The starting design is a 116-residue nanobody, modelled against a bacterial CoA-binding domain-containing protein.

Target sequence: MDVTDDAGIDELLRRTRRIAVVGASDDPSRPSHGVMRRLLQAGYELVPVNPRVGEVLGTPAVASLAELDAPVDLVDVFRRVEHTPQVAREAAAIGAPALWLQTGLRSSEARTVAEQAGMDYVEDRCLAVEVAVRGITVG

Starting nanobody: QLQLVESGGGLVQAGGSMRLSCAASGTILRYELGWHRQAPGKQRELVAKIRQKFPSYDDSVKGRFTISRDNTKNTVYLQMNSLKVEDTAVYYCAARRLASGSEEYWGQGTQVTVSS

Modelled complex:
């Protein structure tokens, strides 16, 4: 389901606990790093997914979604837009219930993959901003 | 609507093994799958569940039962080893949607009878 309305986003963020962050970076200047820090502060459990980093903000990374060691509730994507359909396919393959493309990322192909797989789908929004404006803390 | 059909039940001697199957009418990818059982006069209880690739088990069956799923065949399995008379029950397959929609589906059940 496309959950771009306000009530749908609120329900998704309040039920989410563990987030895989695809394209996570250990570089503090990258948007993914700041978003992860704010999500940790809100109480979310994070798994950085990036084959080129060992950890982000003290959290060990995995090389791919296939290497997750526990279920995730949402896949948050910081990849170039042309890579987002493949990330959607990988998220669908592991059975993730939601896919979130960060600010500036809009992909009709990724949306189609996610919706055909029965995933909740959000694009072109910052996960940390949505959590903050709603005053959400989890855990 | 997701339909679930269990198979593989029957009579087995204590100490024996049995494999239950549950075929779904559509994709099971977004579902947590589970096996529950109900013995005569008892409440239905969770036996095993699998969320994504990660199973969990009731303590009474740990080490003896294994849940698995084949997402390409839309099928979930329960391998039951070292069966005990106490395992006698009707076994139900269940699917709970993890995305929005709050859908839950149940099969009709299959009888497992363990004789001493």
């Amino acid at each position: 389901m496309d959950v771009t309305d306000d009530a749908g986003i609120d329900e998704l963020l309040r039920r989410t606990r563990r987030i895989a962050v695809v394209g996570a970076s250990d570089d503090p200047s990258r948007p993914s790093h700041g978003v992860m820090r704010r999500l940790l502060q809100a109480g979310y459990e994070l798994v950085p997914v990036n084959p080129r980093v060992g950890e982000v903000l003290g959290t060990p990374a995995v090389a791919s979604l296939a290497e997750l060691d526990a279920p995730v509730d949402l896949v948050d994507v910081f990849r170039r837009v042309e890579h987002t359909p493949q990330v959607a396919r990988e998220a669908a393959a592991i059975g993730a219930p939601a896919l979130w493309l960060q600010t500036g990322l809009r992909s009709s192909e990724a949306r189609t993959v996610a919706e055909q797989a029965g995933m909740d789908y959000v694009e072109d929004r910052c996960l940390a901003v949505e959590v903050a404006v709603r005053g959400i803390t989890v855990g | 609507q997701l339909q679930l059909v269990e198979s593989g039940g029957g009579l087995v001697q204590a100490g024996g093994s049995m494999r239950l199957s549950c075929a779904a009418s559509g994709t099971i990818l977004r579902y947590e799958l589970g096996w529950h059982r109900q013995a005569p006069g008892k409440q239905r209880e969770l036996v095993a569940k699998i969320r994504q690739k990660f199973p969990s088990y009731d303590d009474s069956v740990k080490g003896r039962f294994t849940i698995s799923r084949d997402n390409t065949k839309n099928t979930v399995y329960l391998q039951m080893n070292s069966l005990k008379v106490e395992d006698t029950a009707v076994y139900y397959c269940a699917a709970r949607r993890l995305a929005s929609g709050s859908e839950e589906y149940w099969g009709q059940g299959t009888q497992v009878t363990v004789s001493s």

All structures and binding outcomes here are computed predictions, not assay measurements. Residues are numbered sequentially along each chain, not by an antibody scheme.

The nanobody sits mainly on target loops. In CDR1, R30 lies against target G95, A117, G118 and M119 and hydrogen-bonds to the A117 backbone. In CDR2, R51 touches target P71 and forms a salt bridge with D73, Q52 and K53 bond to the target backbone, and F54 covers target L68 through P71. In CDR3, L98 rests on target P97, and S100 bonds to target D120.

Does the S100R variant gain or lose predicted affinity relative to the start?

Result: It loses a great deal. Binder S100 hydrogen-bonds to target D120 through both backbone and side chain. Arginine might seem a natural partner for that aspartate, but the variant has no reliable placement, so contacts cannot explain the loss. Serine stays.

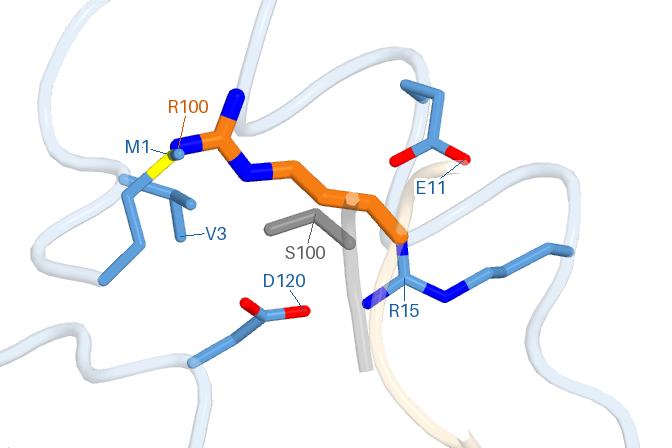
S100R laid onto the earlier pose near target M1, V3, E11, R15 and D120, with the old side chain gray, the new one orange and target residues blue. In every panel, a dashed line is a polar contact in that particular model; the discussion ignores those that don't recur across predictions.

What is the predicted effect of Q52A on binding?

Result: Negative. Binder Q52 lies against target P71 and G95 and bonds to the V72 backbone. Alanine lacks both the reach and the amide, a plausible cause, though its pose is uncertain. Glutamine stays.

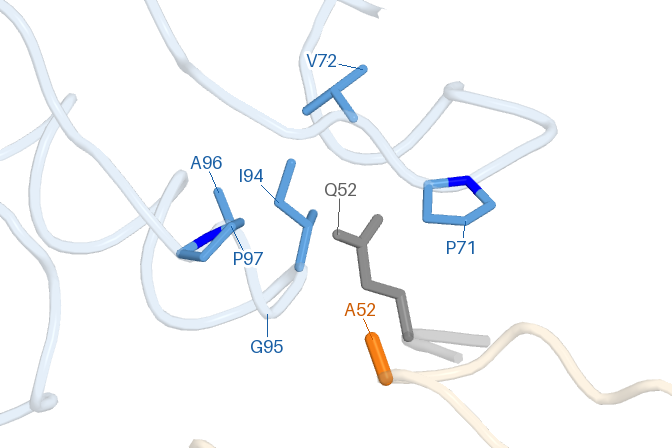
Q52A beside target P71, V72 and G95.

Up, down or flat: how does A99T affect predicted binding?

Result: Up. In CDR3, A99 only grazes target R15, P97, G118 and D120, whereas threonine settles against P97 and D120. The fuller fit seems to outweigh binder R30 losing touch with target G118. The change is carried forward.

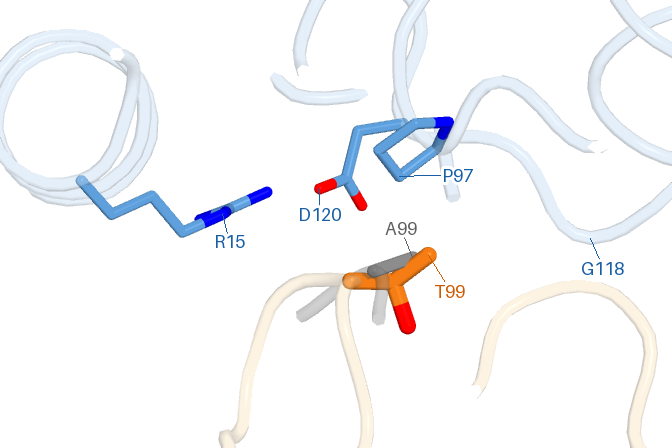
A99T among target R15, P97, G118 and D120.

Does R51H gain or lose predicted affinity against the best design so far?

Result: It loses heavily. Binder R51 leans on target P71 and pairs with D73. Histidine is shorter and mostly uncharged, so it probably forfeits the salt bridge, although no dependable pose confirms this. Arginine stays.

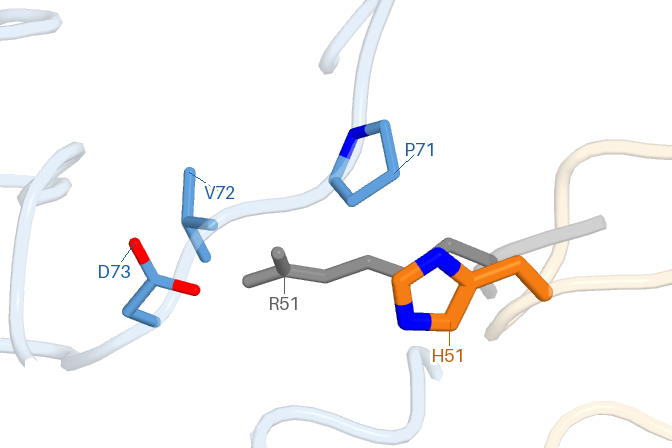
R51H beside target P71, V72 and D73.

What does S100I do to modelled binding?

Result: Positive. Isoleucine gives up serine's side-chain bond to target D120 but keeps the backbone bond, and it nestles against target M1, V3, E11, L12 and D120. Binder T99 also gains a backbone hydrogen bond to target R15. Covering this partly nonpolar patch appears to be worth more than the hydroxyl's bond. S100I joins A99T.

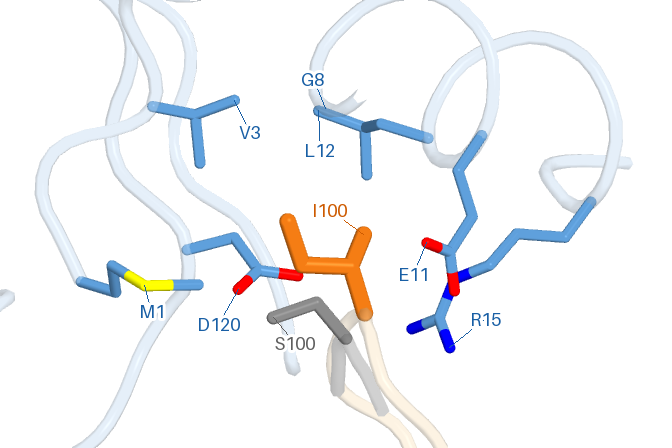
S100I among target M1, V3, E11, L12 and D120.

With I100 in place, does R51H send predicted binding up, down or neither?

Result: Down. This time histidine has a pose to inspect: it keeps arginine's contact with target P71 but lacks the salt bridge to D73. That supports a need for positive charge here, and R51 stays.

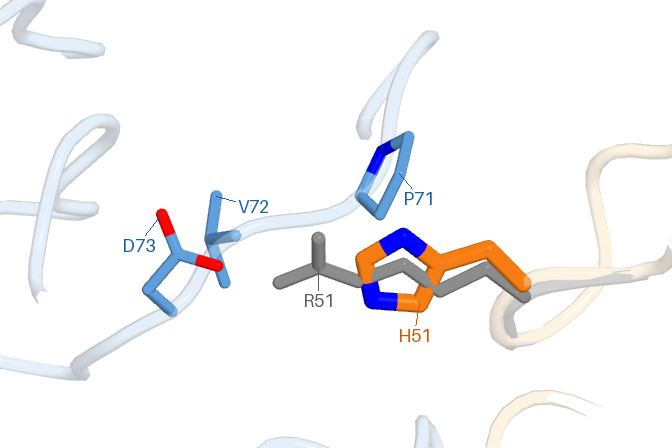
R51H with target P71, V72 and D73.

Is the K53N variant expected to gain or lose affinity?

Result: Neither. Lysine's hydrogen bond to the backbone of target A66 disappears, and asparagine finds no lasting partner, while binder R30 gains a bond to the backbone of target G95. The lysine's bond may be minor, or its loss offset. K53 stays.

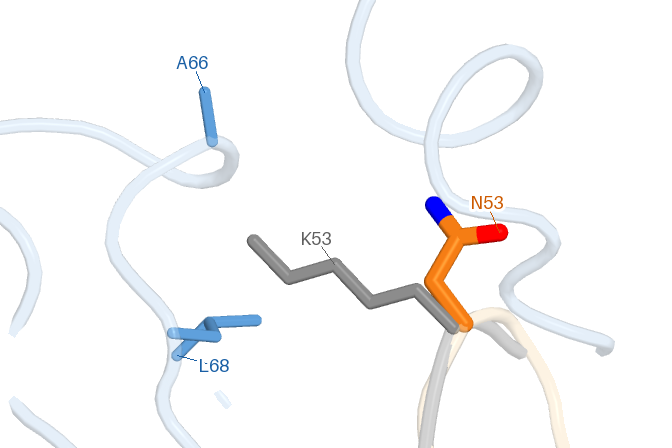
K53N near target A66 and L68.

What is the effect of R30G on computed binding?

Result: Positive. In the best design so far, binder R30 bonds to the backbones of target A92, A96 and A117 and lies against A92, G95, P97 and A117. Glycine merely brushes G95. Elsewhere, binder R51 and R97 gain bonds to the backbones of target V72 and G118, respectively, while binder I100 loses contact with target L12 and binder G101 loses its backbone bond to target E11. Removing a bulky CDR1 side chain may let the other loops seat better, but the contacts alone do not settle it. R30G is carried forward.

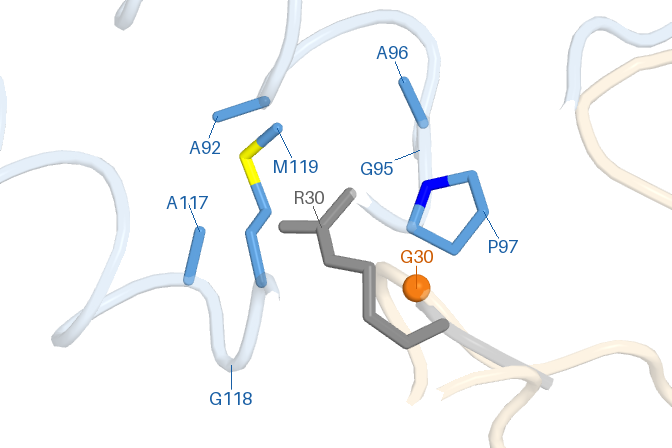
R30G near target A92, G95, A96, P97 and A117.

Up, down or flat: where does R97L take predicted binding?

Result: Down. In CDR3, R97 bonds to the backbones of target A117 and G118 and rests against G118. Leucine's side chain cannot donate hydrogen bonds and only skims G118, which likely explains the drop. The change is dropped.

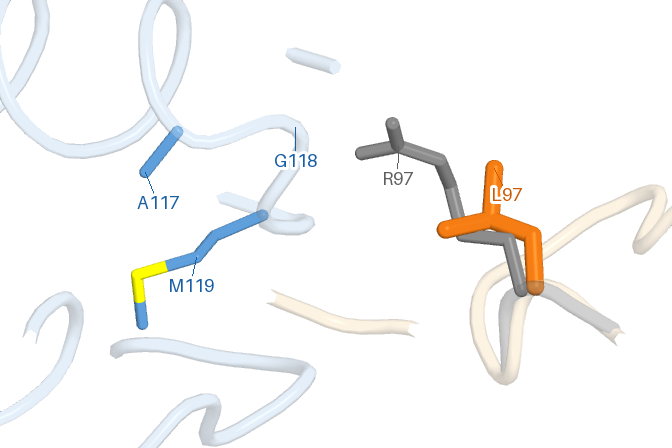
R97L beside target A117, G118 and M119.

Does the R97Y variant gain or lose modelled affinity?

Result: It loses affinity. Tyrosine keeps a bond to the backbone of target G118, but not the bond to A117 or the close fit against G118. Its hydroxyl seems an incomplete substitute for arginine's broad, charged tip. R97 stays.

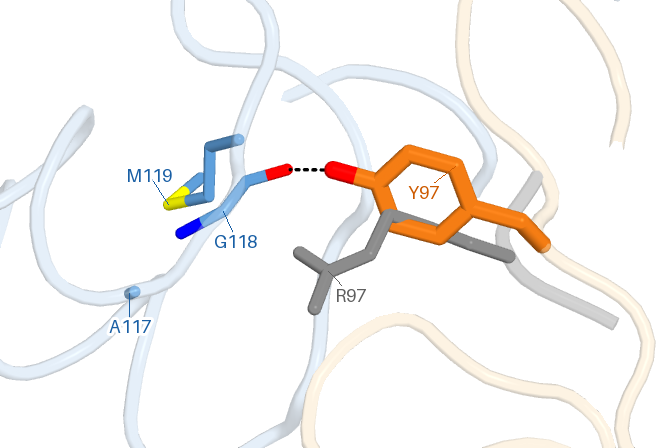
R97Y beside target A117, G118 and M119.

What is the predicted effect of the reversal T99A?

Result: Neutral. Alanine gives up threonine's snug contact with target P97 and D120 and its backbone bond to R15. Binder L29 and G30 now engage target A117, and binder R51 reaches target G95. Meanwhile, binder Q52 lets go of target P71 and V72, and binder R97 loses its bond to target G118. Threonine's earlier advantage apparently depends on the surrounding design. T99 stays.

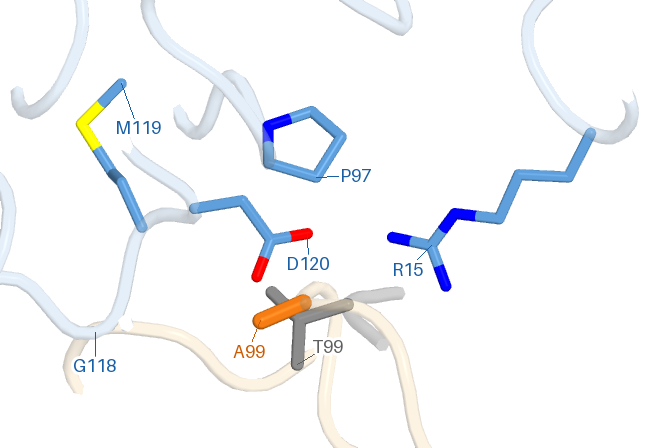
T99A among target R15, P97, G118 and D120.

Is predicted binding up, down or flat with T99S?

Result: Flat. Serine keeps the backbone bond to target R15 but loses threonine's fit against P97 and D120. The other contacts rearrange as they do with alanine, and the gains may balance the losses. Threonine is retained.

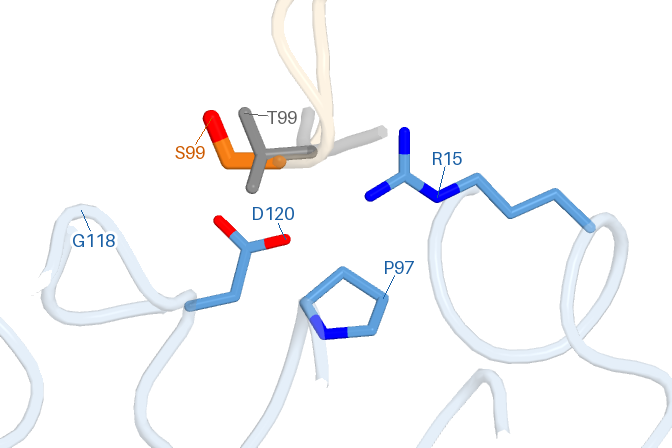
T99S among target R15, P97, G118 and D120.

Does I100P gain or lose predicted affinity against the best design so far?

Result: It loses a great deal. Binder I100 fits against target V3, G8, E11 and D120, with a backbone bond to D120. With proline the pose shifts, leaving this residue only glancing contact with target R17. Binder R51, R97 and T99 lose their respective bonds to target V72, G118 and R15. Binder L29 picks up target G118 and M119, but binder R97 comes near the like-charged target R15. Proline's rigid ring and missing backbone NH probably disrupt the loop's attachment. Isoleucine stays.

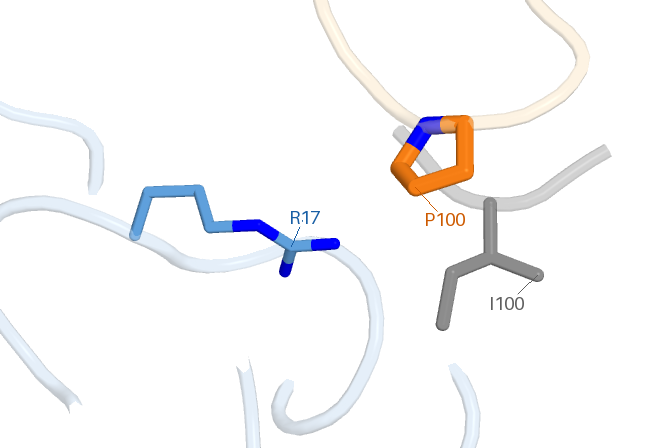
I100P near target R17, with the old binder laid onto the new pose.

What does R97E do to modelled binding?

Result: The effect is strongly negative. Arginine's bonds to target A117 and G118 vanish, and glutamate holds no stable contact, though binder T99 gains one with target M119. Backbone carbonyls at a helix end generally welcome donors and positive charge, which may be why an acid fares worse than leucine or tyrosine. R97 stays.

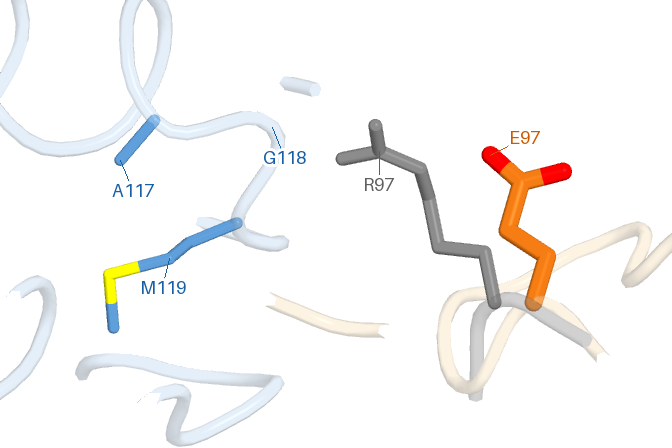
R97E near target A117, G118 and M119.

Up, down or flat: how does T99E affect computed binding?

Result: Far down. Glutamate trades threonine's contacts with target R15, P97 and D120 for contact with M1 and G118, including a bond to the M1 backbone, and sits close to negatively charged D120. Binder L29, R51 and I100 gain contacts, while Q52 and R97 lose the same ones as with alanine or serine. Since those variants are tolerated, charge repulsion is the likelier cause. T99 stays.

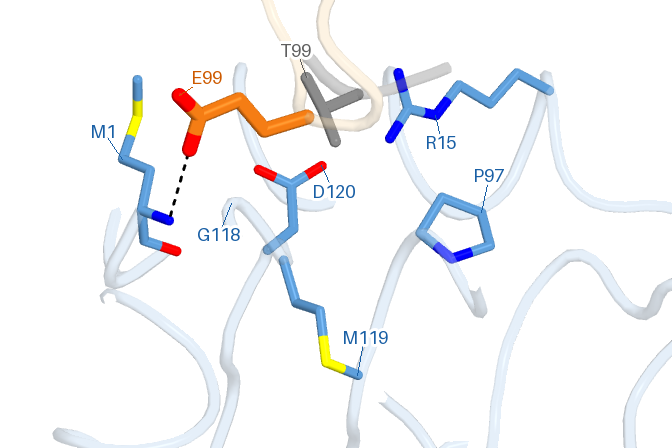
T99E among target M1, R15, P97, G118 and D120.

Does the reversal I100S gain or lose predicted affinity?

Result: It loses heavily. Serine preserves the backbone bond to target D120 but not isoleucine's fit against V3, G8, E11 and D120. Binder R51 also loses its bond to the backbone of target V72. The bond to D120 seems insufficient without nonpolar bulk beside it, and I100 stays.

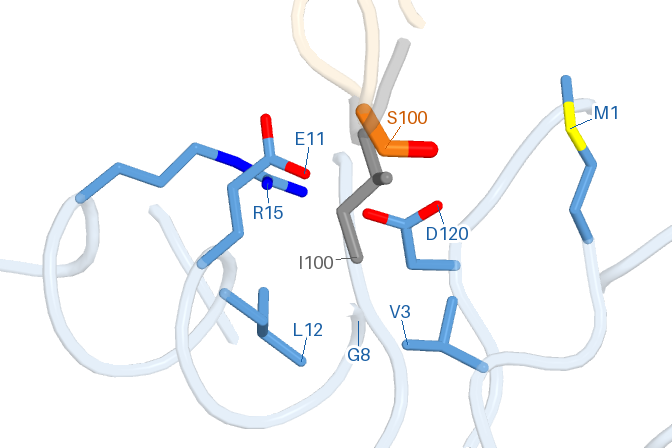
I100S among target V3, G8, E11 and D120.

The best design overall carries R30G, A99T and S100I. Its predicted binding is far better than that of the start, and its interface is modelled with moderate confidence.

Final nanobody: QLQLVESGGGLVQAGGSMRLSCAASGTILGYELGWHRQAPGKQRELVAKIRQKFPSYDDSVKGRFTISRDNTKNTVYLQMNSLKVEDTAVYYCAARRLTIGSEEYWGQGTQVTVSS

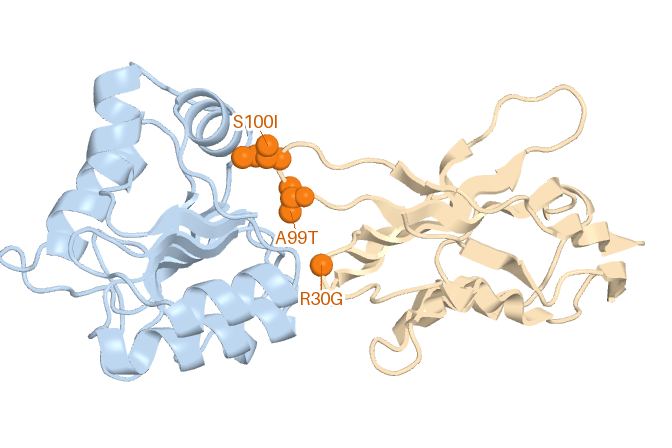
The whole final complex, with the target pale blue, the binder pale orange and side chains that differ from the start as orange spheres.

The predictions favor a binder that holds this target through CDR2 and CDR3. In CDR2, they favor a long, positive side chain at 51 to pair with target D73, and glutamine over alanine at 52. In CDR3, they favor arginine at 97 to bond with the backbone of target A117 and G118, and nonpolar isoleucine at 100 to cover target V3, G8 and E11 while its backbone bonds to D120. Binder L29, F54 and L98 add nonpolar contacts, though no variant tests them.

Binder position 30 does better with glycine than arginine, 53 accepts lysine or asparagine, and 99 accepts threonine, serine or alanine once the other changes are in place. The predictions argue against histidine at 51; leucine, tyrosine and especially glutamate at 97; glutamate at 99, next to target D120; and arginine, proline or serine at 100.